An arginine on a helix of the target, a Tfx family DNA-binding protein from Candidatus Sysuiplasma superficiale, holds a positive charge beside a patch of nonpolar side chains. An 87-residue minibinder meets this mixed surface mainly through its first and fourth helices. All structures and outcomes here are computed rather than measured, and real binding may differ.

Target sequence: MTNSEKRRAHDSRRSRSILTERQIEILMMRKEGCTQKEIADRLDISRQDVSILERRALRNLSAAADAISAAARAGVACTFKLSSGTHILDAAKKVIEEADRMQIRLKSSAIGVTSMIRAAASNAIAGGVLQKEIAVTILPDGRVTMYQSEKANLNDSPEG

Starting binder: QEEEFSEIFKDKLIYAIRDFLDFLGDDDNDFNVDDLEDLFSSSNSNIAEFSDEEKDFLLDVAEYLASKNKDFAPFAEAFKEMIEELR

Predicted starting complex, target first:
């Protein structure tokens, strides 16, 4: 094994996201309500570095959202919603059916799609039933992205 | 290896799992479909080798069946207990 072969394997794993691990950590902490100073303290970097990384992360997200919107307007990407009250398997079937309708071969297995829905629902699933709406995008290459799209806060998970 | 489950529940579960997996025409990195036919007739060791994702999927299918027919609820609960014991 040459150093070139080791680097190629490592780079392939790292290049699968437009957000770095650090950028994701920062966005998660901001979502939890952490200030940039608190994030800087946790990550042992300057507050200015947190600000730069956060801005880069948001810019990358904005560019990704614009690309998805353009693909959807062009009719080459599929966007739809999974309703609250839907069982997770019915939700997964809808994702698969939408991919079939668009003649897109999903990159994820059937189990993988179900897992993505569970992850996107996070704590908003009970008895296999979605408690919140989930927005879904199917890309022309078969990748699927999902996130909770509803702003109505009906979940009351007590801090325990 | 005595069965705790009705033949109807077992047949519906295996069929629903296969029906769902056929949607994607999966290639080679998925759930071993041959193990599904042995799910109830062999030792629990095959189930123990399923990933947590695969175990969660099996439970989702059982729960789905119980949501469509309440007569399946006790079987879905027994199936859940079996899977959870093997995590």
């Amino acid at each position: 094994m040459t150093n070139s072969e080791k680097r190629r394997a490592h780079d392939s794993r790292r290049s699968r996201s437009i957000l770095t691990e650090r950028q994701i950590e920062i966005l998660m902490m901001r979502k939890e309500g952490c200030t940039q100073k608190e994030i800087a303290d946790r990550l042992d970097i300057s507050r200015q570095d947190v600000s730069i990384l956060e801005r880069r992360a948001l810019r990358n997200l904005s560019a990704a959202a614009d690309a998805i919107s353009a693909a959807a307007r062009a009719g080459v990407a599929c966007t739809f919603k999974l309703s609250s009250g839907t069982h997770i398997l019915d939700a997964a079937k809808k994702v698969i059916e939408e991919a079939d309708r668009m003649q897109i071969r999903l990159k994820s297995s059937a189990i993988g799609v179900t897992s993505m829905i569970r992850a996107a629902a996070s704590n908003a699933i009970a008895g296999g039933v979605l408690q919140k709406e989930i927005a879904v995008t199917i890309l022309p290459d078969g990748r699927v992205t999902m996130y909770q799209s509803e702003k109505a806060n009906l979940n009351d998970s007590p801090e325990g | 290896q005595e069965e705790e489950f009705s033949e109807i529940f077992k047949d519906k579960l295996i069929y629903a799992i296969r029906d769902f997996l056929d949607f994607l025409g999966d290639d080679d990195n998925d759930f071993n479909v041959d193990d599904l036919e042995d799910l109830f007739s062999s030792s629990n060791s095959n189930i123990a080798e399923f990933s947590d994702e695969e175990k969660d999927f099996l439970l989702d299918v059982a729960e789905y069946l119980a949501s469509k027919n309440k007569d399946f609820a006790p079987f879905a609960e027994a199936f859940k207990e079996m899977i959870e014991e093997l995590r």

The binder's helix 1 sets Phe20, Phe23 and Leu24 against a target surface that includes Ala92, Lys93, Ile96 and Ala110. Helix 4 gathers Phe57, Val61 and Tyr64 around target Leu89, while its Asp60 forms a salt bridge with that arginine, Arg118. Each trial modifies the template, meaning the best design so far, and is compared with it.

## Trial 1: positions 57 and 63

The variant with phenylalanine 57 to glutamate and glutamate 63 to leucine is predicted to bind far worse. In the template, Phe57 rests on target Leu89 and Ile111, and Glu63 hydrogen-bonds to the backbone of target Gly128. The variant cannot be placed reliably, but a charge facing nonpolar residues and the loss of a hydrogen-bonding group are both plausible costs. The starting design remains the template.

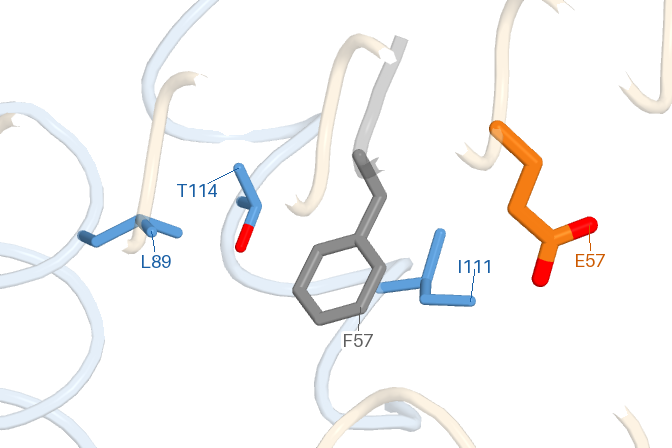
Phenylalanine 57 to glutamate, overlaid on the template's pose, with the old side chain gray, the new one orange, and target Leu89, Ile111 and Thr114 blue. Only one of the repeated predictions is pictured each time, with dashes for its possible hydrogen bonds; the text counts only contacts that most of the models share.

## Trial 2: positions 19, 20, 31 and 60

Changing aspartate 19 to alanine, phenylalanine 20 to aspartate, phenylalanine 31 to leucine and aspartate 60 to threonine is expected to leave a far weaker binder. No dependable arrangement emerges. Aspartate is probably a poor replacement for the ring against target Ala92, Lys93 and Ala110, and neutral threonine cannot keep the salt bridge to target Arg118. None is kept.

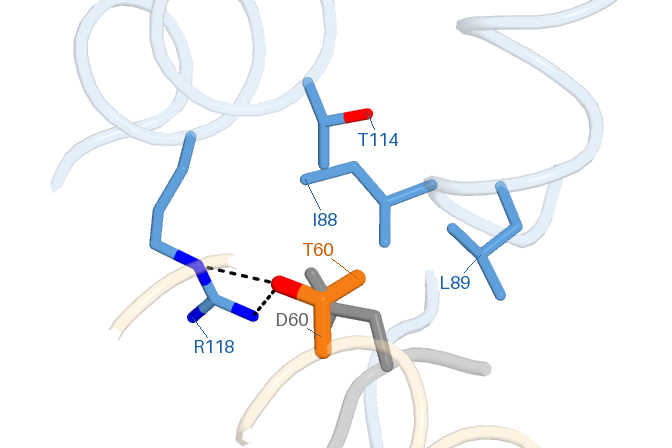
Aspartate 60 to threonine, near target Ile88, Leu89 and Arg118.

## Trial 3: positions 26, 53, 57 and 64

With aspartate 26 to valine, glutamate 53 to leucine, phenylalanine 57 to isoleucine and tyrosine 64 to histidine in place, predicted binding falls sharply. The template's Glu53 and Tyr64 hydrogen-bond to target Ser115 and Asp90, respectively. Altering both along with Phe57 may loosen much of helix 4, though the variant's placement is uncertain. The template stands.

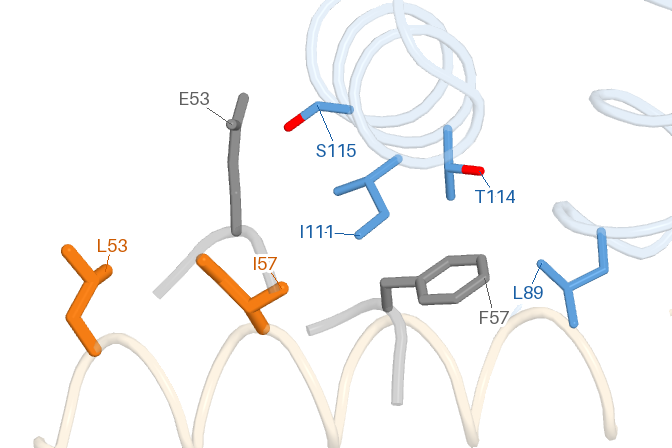
Glutamate 53 to leucine and phenylalanine 57 to isoleucine, overlaid on the template's pose near target Leu89, Ile111 and Ser115.

## Trial 4: positions 27, 53, 57 and 61

In this model, aspartate 27 to asparagine, glutamate 53 to lysine, phenylalanine 57 to tyrosine and valine 61 to asparagine appear to leave the binder much worse at binding. The new contacts are unresolved. Binder Phe57 and Val61 both cover target Leu89, so making them more polar may bury groups that lack hydrogen-bond partners. The set is dropped.

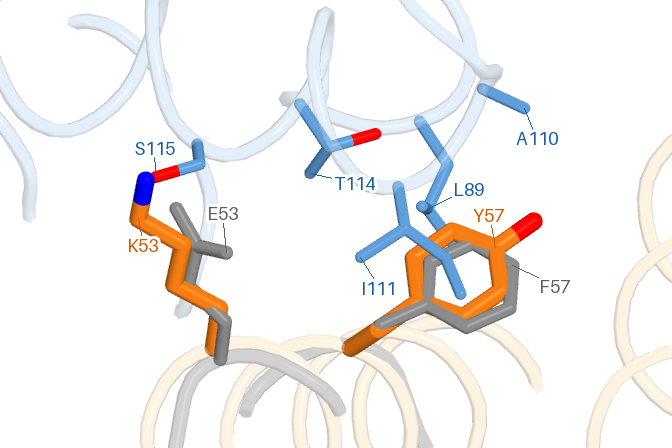
Phenylalanine 57 to tyrosine and glutamate 53 to lysine, near target Leu89, Ile111 and Ser115.

## Trial 5: positions 20, 30, 56 and 57

For phenylalanine 20 to tyrosine, aspartate 30 to leucine, aspartate 56 to phenylalanine and phenylalanine 57 to tyrosine, the prediction is far worse binding. Both aspartates only graze the target in the template, whereas both phenylalanines lie against it. Their sites may not accommodate an added hydroxyl, but there is no trustworthy pose to check. The template is unchanged.

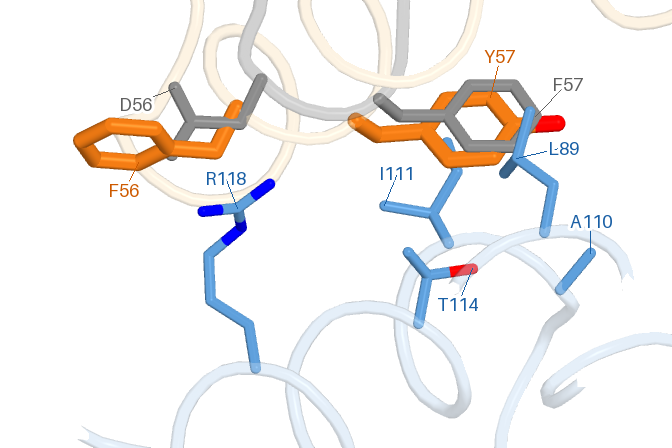
Phenylalanine 57 to tyrosine and aspartate 56 to phenylalanine, near target Leu89, Ile111 and Arg118.

## Trial 6: positions 21 and 54

Switching leucine 21 to lysine and glutamate 54 to isoleucine is expected to weaken binding. Binder Lys21 gives up leucine's contact with target Ile111, while Ile54 and Asp30 of the binder now lean on that residue. New packing thus need not mean a net gain, perhaps because the lysine brings a charge near a nonpolar surface. Neither is kept.

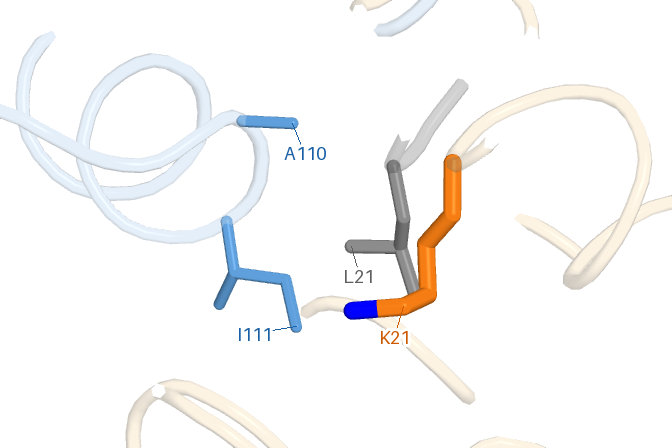
Leucine 21 to lysine, near target Ala110 and Ile111.

## Trial 7: positions 23 and 57

With phenylalanine 23 to tyrosine and phenylalanine 57 to leucine, computed binding falls. Binder Tyr23 gains a hydrogen bond to target Glu97 but leaves Ile96. The smaller Leu57 holds target Ile111 but loses Leu89, and binder Tyr64 loses its bond to target Asp90. The new hydrogen bond apparently cannot repay these losses, and the template stays.

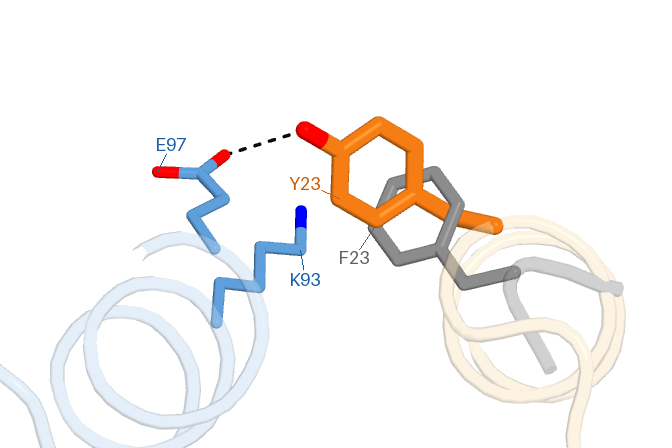
Phenylalanine 23 to tyrosine, with the old binder overlaid on the new pose, near target Lys93 and Glu97.

## Trial 8: positions 57 and 68

In this model, phenylalanine 57 to proline and lysine 68 to glutamine appear to make binding far worse. Binder Lys68 has no steady contact to lose, so suspicion falls on proline, which removes the ring and tends to disrupt helices. The variant has no reliable placement and is set aside.

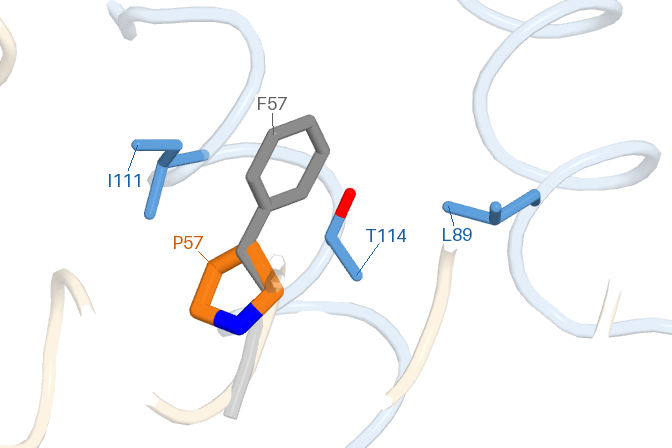
Phenylalanine 57 to proline, overlaid on the template's pose near target Leu89, Ile111 and Thr114.

## Trial 9: positions 20 and 25

The variant carrying phenylalanine 20 to methionine and glycine 25 to tryptophan is predicted to bind worse. Its position on the target is uncertain. Methionine may cover target Ala92 and Lys93 less well than a flat ring, or tryptophan may strain a loop suited to glycine. Neither carries forward.

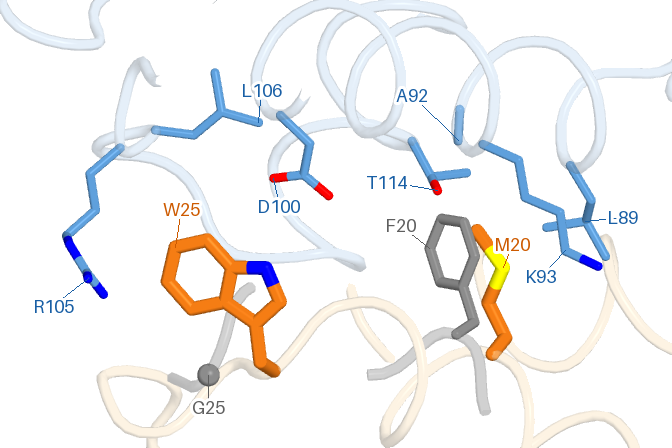
Phenylalanine 20 to methionine and glycine 25 to tryptophan, with target residues including Ala92, Lys93 and Arg105.

## Trial 10: positions 14, 24, 53 and 56

Changing isoleucine 14 to glutamate, leucine 24 to methionine, glutamate 53 to aspartate and aspartate 56 to tyrosine is expected to give a stronger binder. The longer, flexible Met24 keeps target Ile96 and Ala110 and exchanges Ser109 for nonpolar Ala92 and Val113. Binder Tyr56 lies against target Arg118, which aspartate only brushes, and aromatic rings often pair well with arginine's flat, charged end.

Binder Asp53 preserves the hydrogen bond to target Ser115, while Glu14 makes no steady contact. Elsewhere, binder Phe20 gains target Thr114 and binder Leu21 loses target Ile111. Fuller packing may explain the gain, but no substitution can be credited alone. All four enter the template.

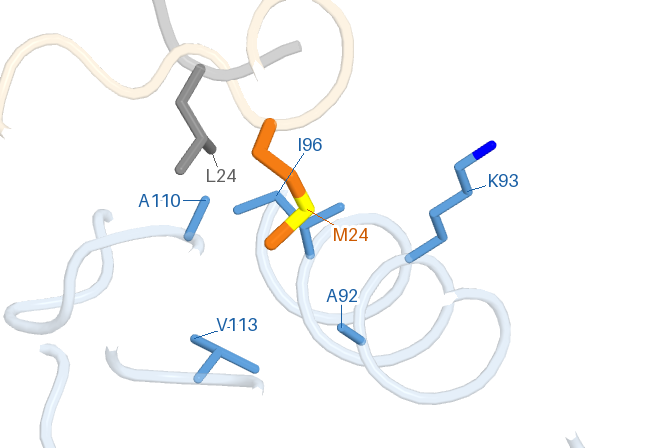
Leucine 24 to methionine, with the old binder overlaid on the new pose, near target Ala92, Ile96, Ala110 and Val113.

## Trial 11: position 72

With phenylalanine 72 to leucine in place, predicted binding rises. This position in helix 5 has no steady target contact before or after, although binder Asp30 gains a hydrogen bond to target Ser109. The effect is presumably indirect, and the contacts do not show how it arises. Leu72 joins the template.

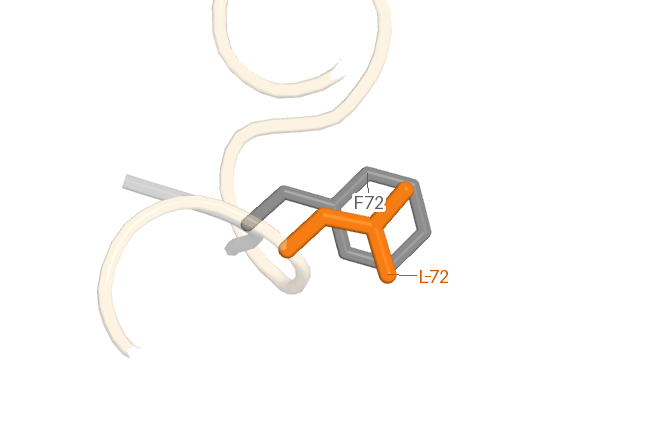
Phenylalanine 72 to leucine, with no target residue close enough to draw.

## Trial 12: positions 24 and 54

In this model, methionine 24 to asparagine and glutamate 54 to serine appear to weaken binding. Short, polar Asn24 merely skims target Ser108, Ser109 and Ala110, suggesting that methionine's nonpolar niche goes unfilled. Binder Ser54 has no steady contact, and the loop residues Asp26 and Asp30 lose their hydrogen bonds to the target, though Leu21 regains target Ile111. The template stands.

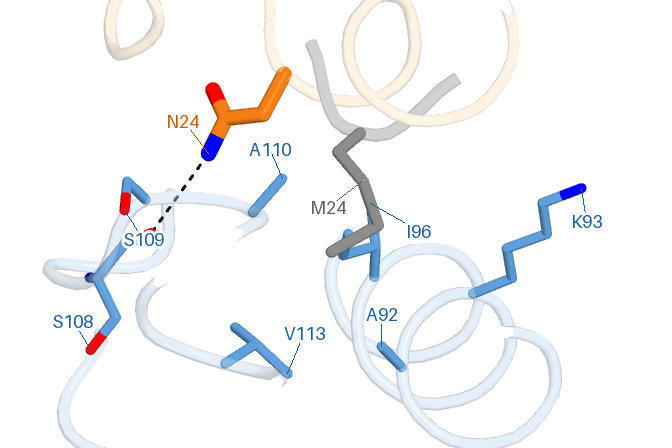
Methionine 24 to asparagine, with target residues including Ala92, Ile96, Ser109 and Val113.

## Trial 13: positions 20 and 26

For phenylalanine 20 to isoleucine and aspartate 26 to lysine, the prediction is much worse binding. The template's Phe20 spans target Leu89, Ala92, Lys93, Ala110 and Thr114, whereas isoleucine only grazes Leu89. Binder Lys26 loses aspartate's hydrogen bond to the target's Ala110 backbone, and Met24 slips off target Val113. Either substitution could be responsible, and both are dropped.

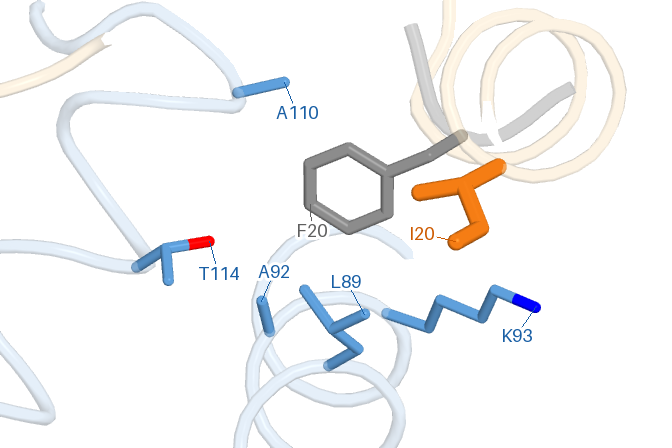
Phenylalanine 20 to isoleucine, among target Leu89, Ala92, Lys93, Ala110 and Thr114.

## Trial 14: positions 20, 24, 54 and 56

Switching phenylalanine 20 to leucine, methionine 24 to histidine, glutamate 54 to glutamine and tyrosine 56 to glycine is expected to leave a far weaker binder. Binder Leu20 retains only target Lys93, His24 makes glancing contacts, and Gly56 has no side chain to offer target Arg118. Gln54, like glutamate, just brushes target Ile111. Thinner packing at several sites is the likely cost, and none is kept.

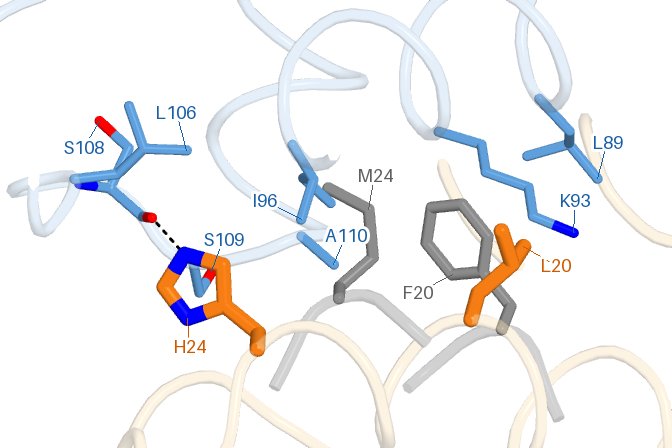
Phenylalanine 20 to leucine and methionine 24 to histidine, near target Leu89, Lys93, Ile96 and Ala110.

## Trial 15: positions 39 and 63

With leucine 39 to tryptophan and glutamate 63 to serine, computed binding rises. Binder Ser63 hydrogen-bonds to target His87, replacing glutamate's contacts with target Gly127 and Gly128. Position 39, in helix 2, has no steady target contact either way, and binder Asp30 loses its bond to target Ser109. Serine may suit this edge better, or tryptophan may act through the binder's fold. Both are kept.

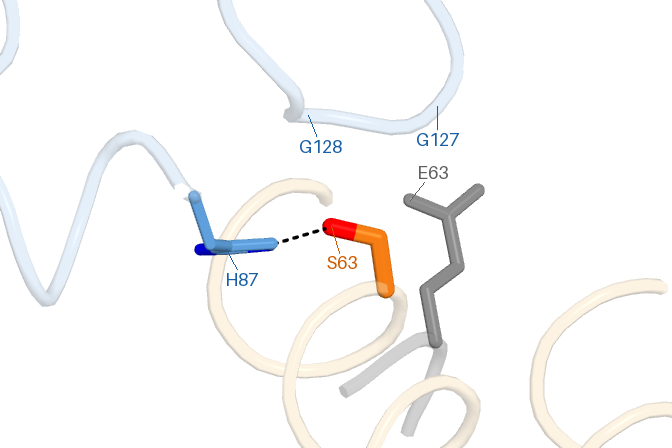
Glutamate 63 to serine, near target His87, Gly127 and Gly128.

## The resulting design

The best design combines the substitutions of trials 10, 11 and 15. It is predicted to bind far better than the start, with a confidently modelled interface.

Final binder: QEEEFSEIFKDKLEYAIRDFLDFMGDDDNDFNVDDLEDWFSSSNSNIAEFSDDEKYFLLDVASYLASKNKDLAPFAEAFKEMIEELR

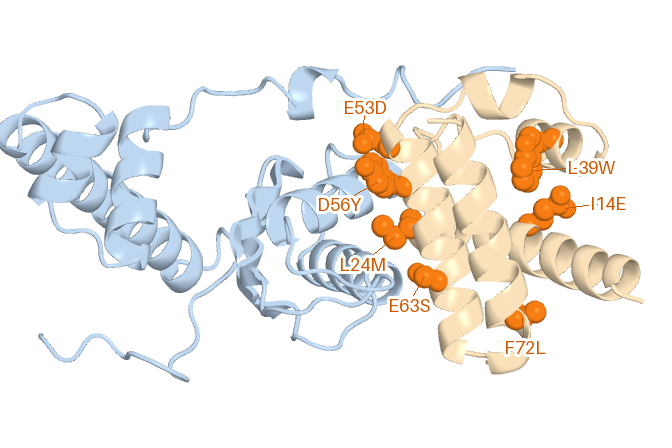
The final complex, with the target pale blue, the binder pale orange and side chains that differ from the start as orange spheres.

The predictions favor a nonpolar center built on binder Phe20 and Phe57, which together cover target Leu89, Ala92, Ala110 and Ile111. Every variant replacing either ring fares worse, although each also carries other substitutions. Binder Phe23, Phe31, Val61 and Tyr64 extend the packing, and position 24 appears to suit a long, flexible, nonpolar side chain that reaches target Val113.

Around that center, the favored binder offers Asp60's charge and Tyr56's ring to target Arg118, and Asp28's charge to target Arg105. Its short polar residues Asp53 and Ser63 hydrogen-bond to target Ser115 and His87. Positions away from the interface, such as 72, can matter too. The predictions argue against shrinking the central rings, putting polar or charged groups on the nonpolar patch, and trading broad packing for a new hydrogen bond.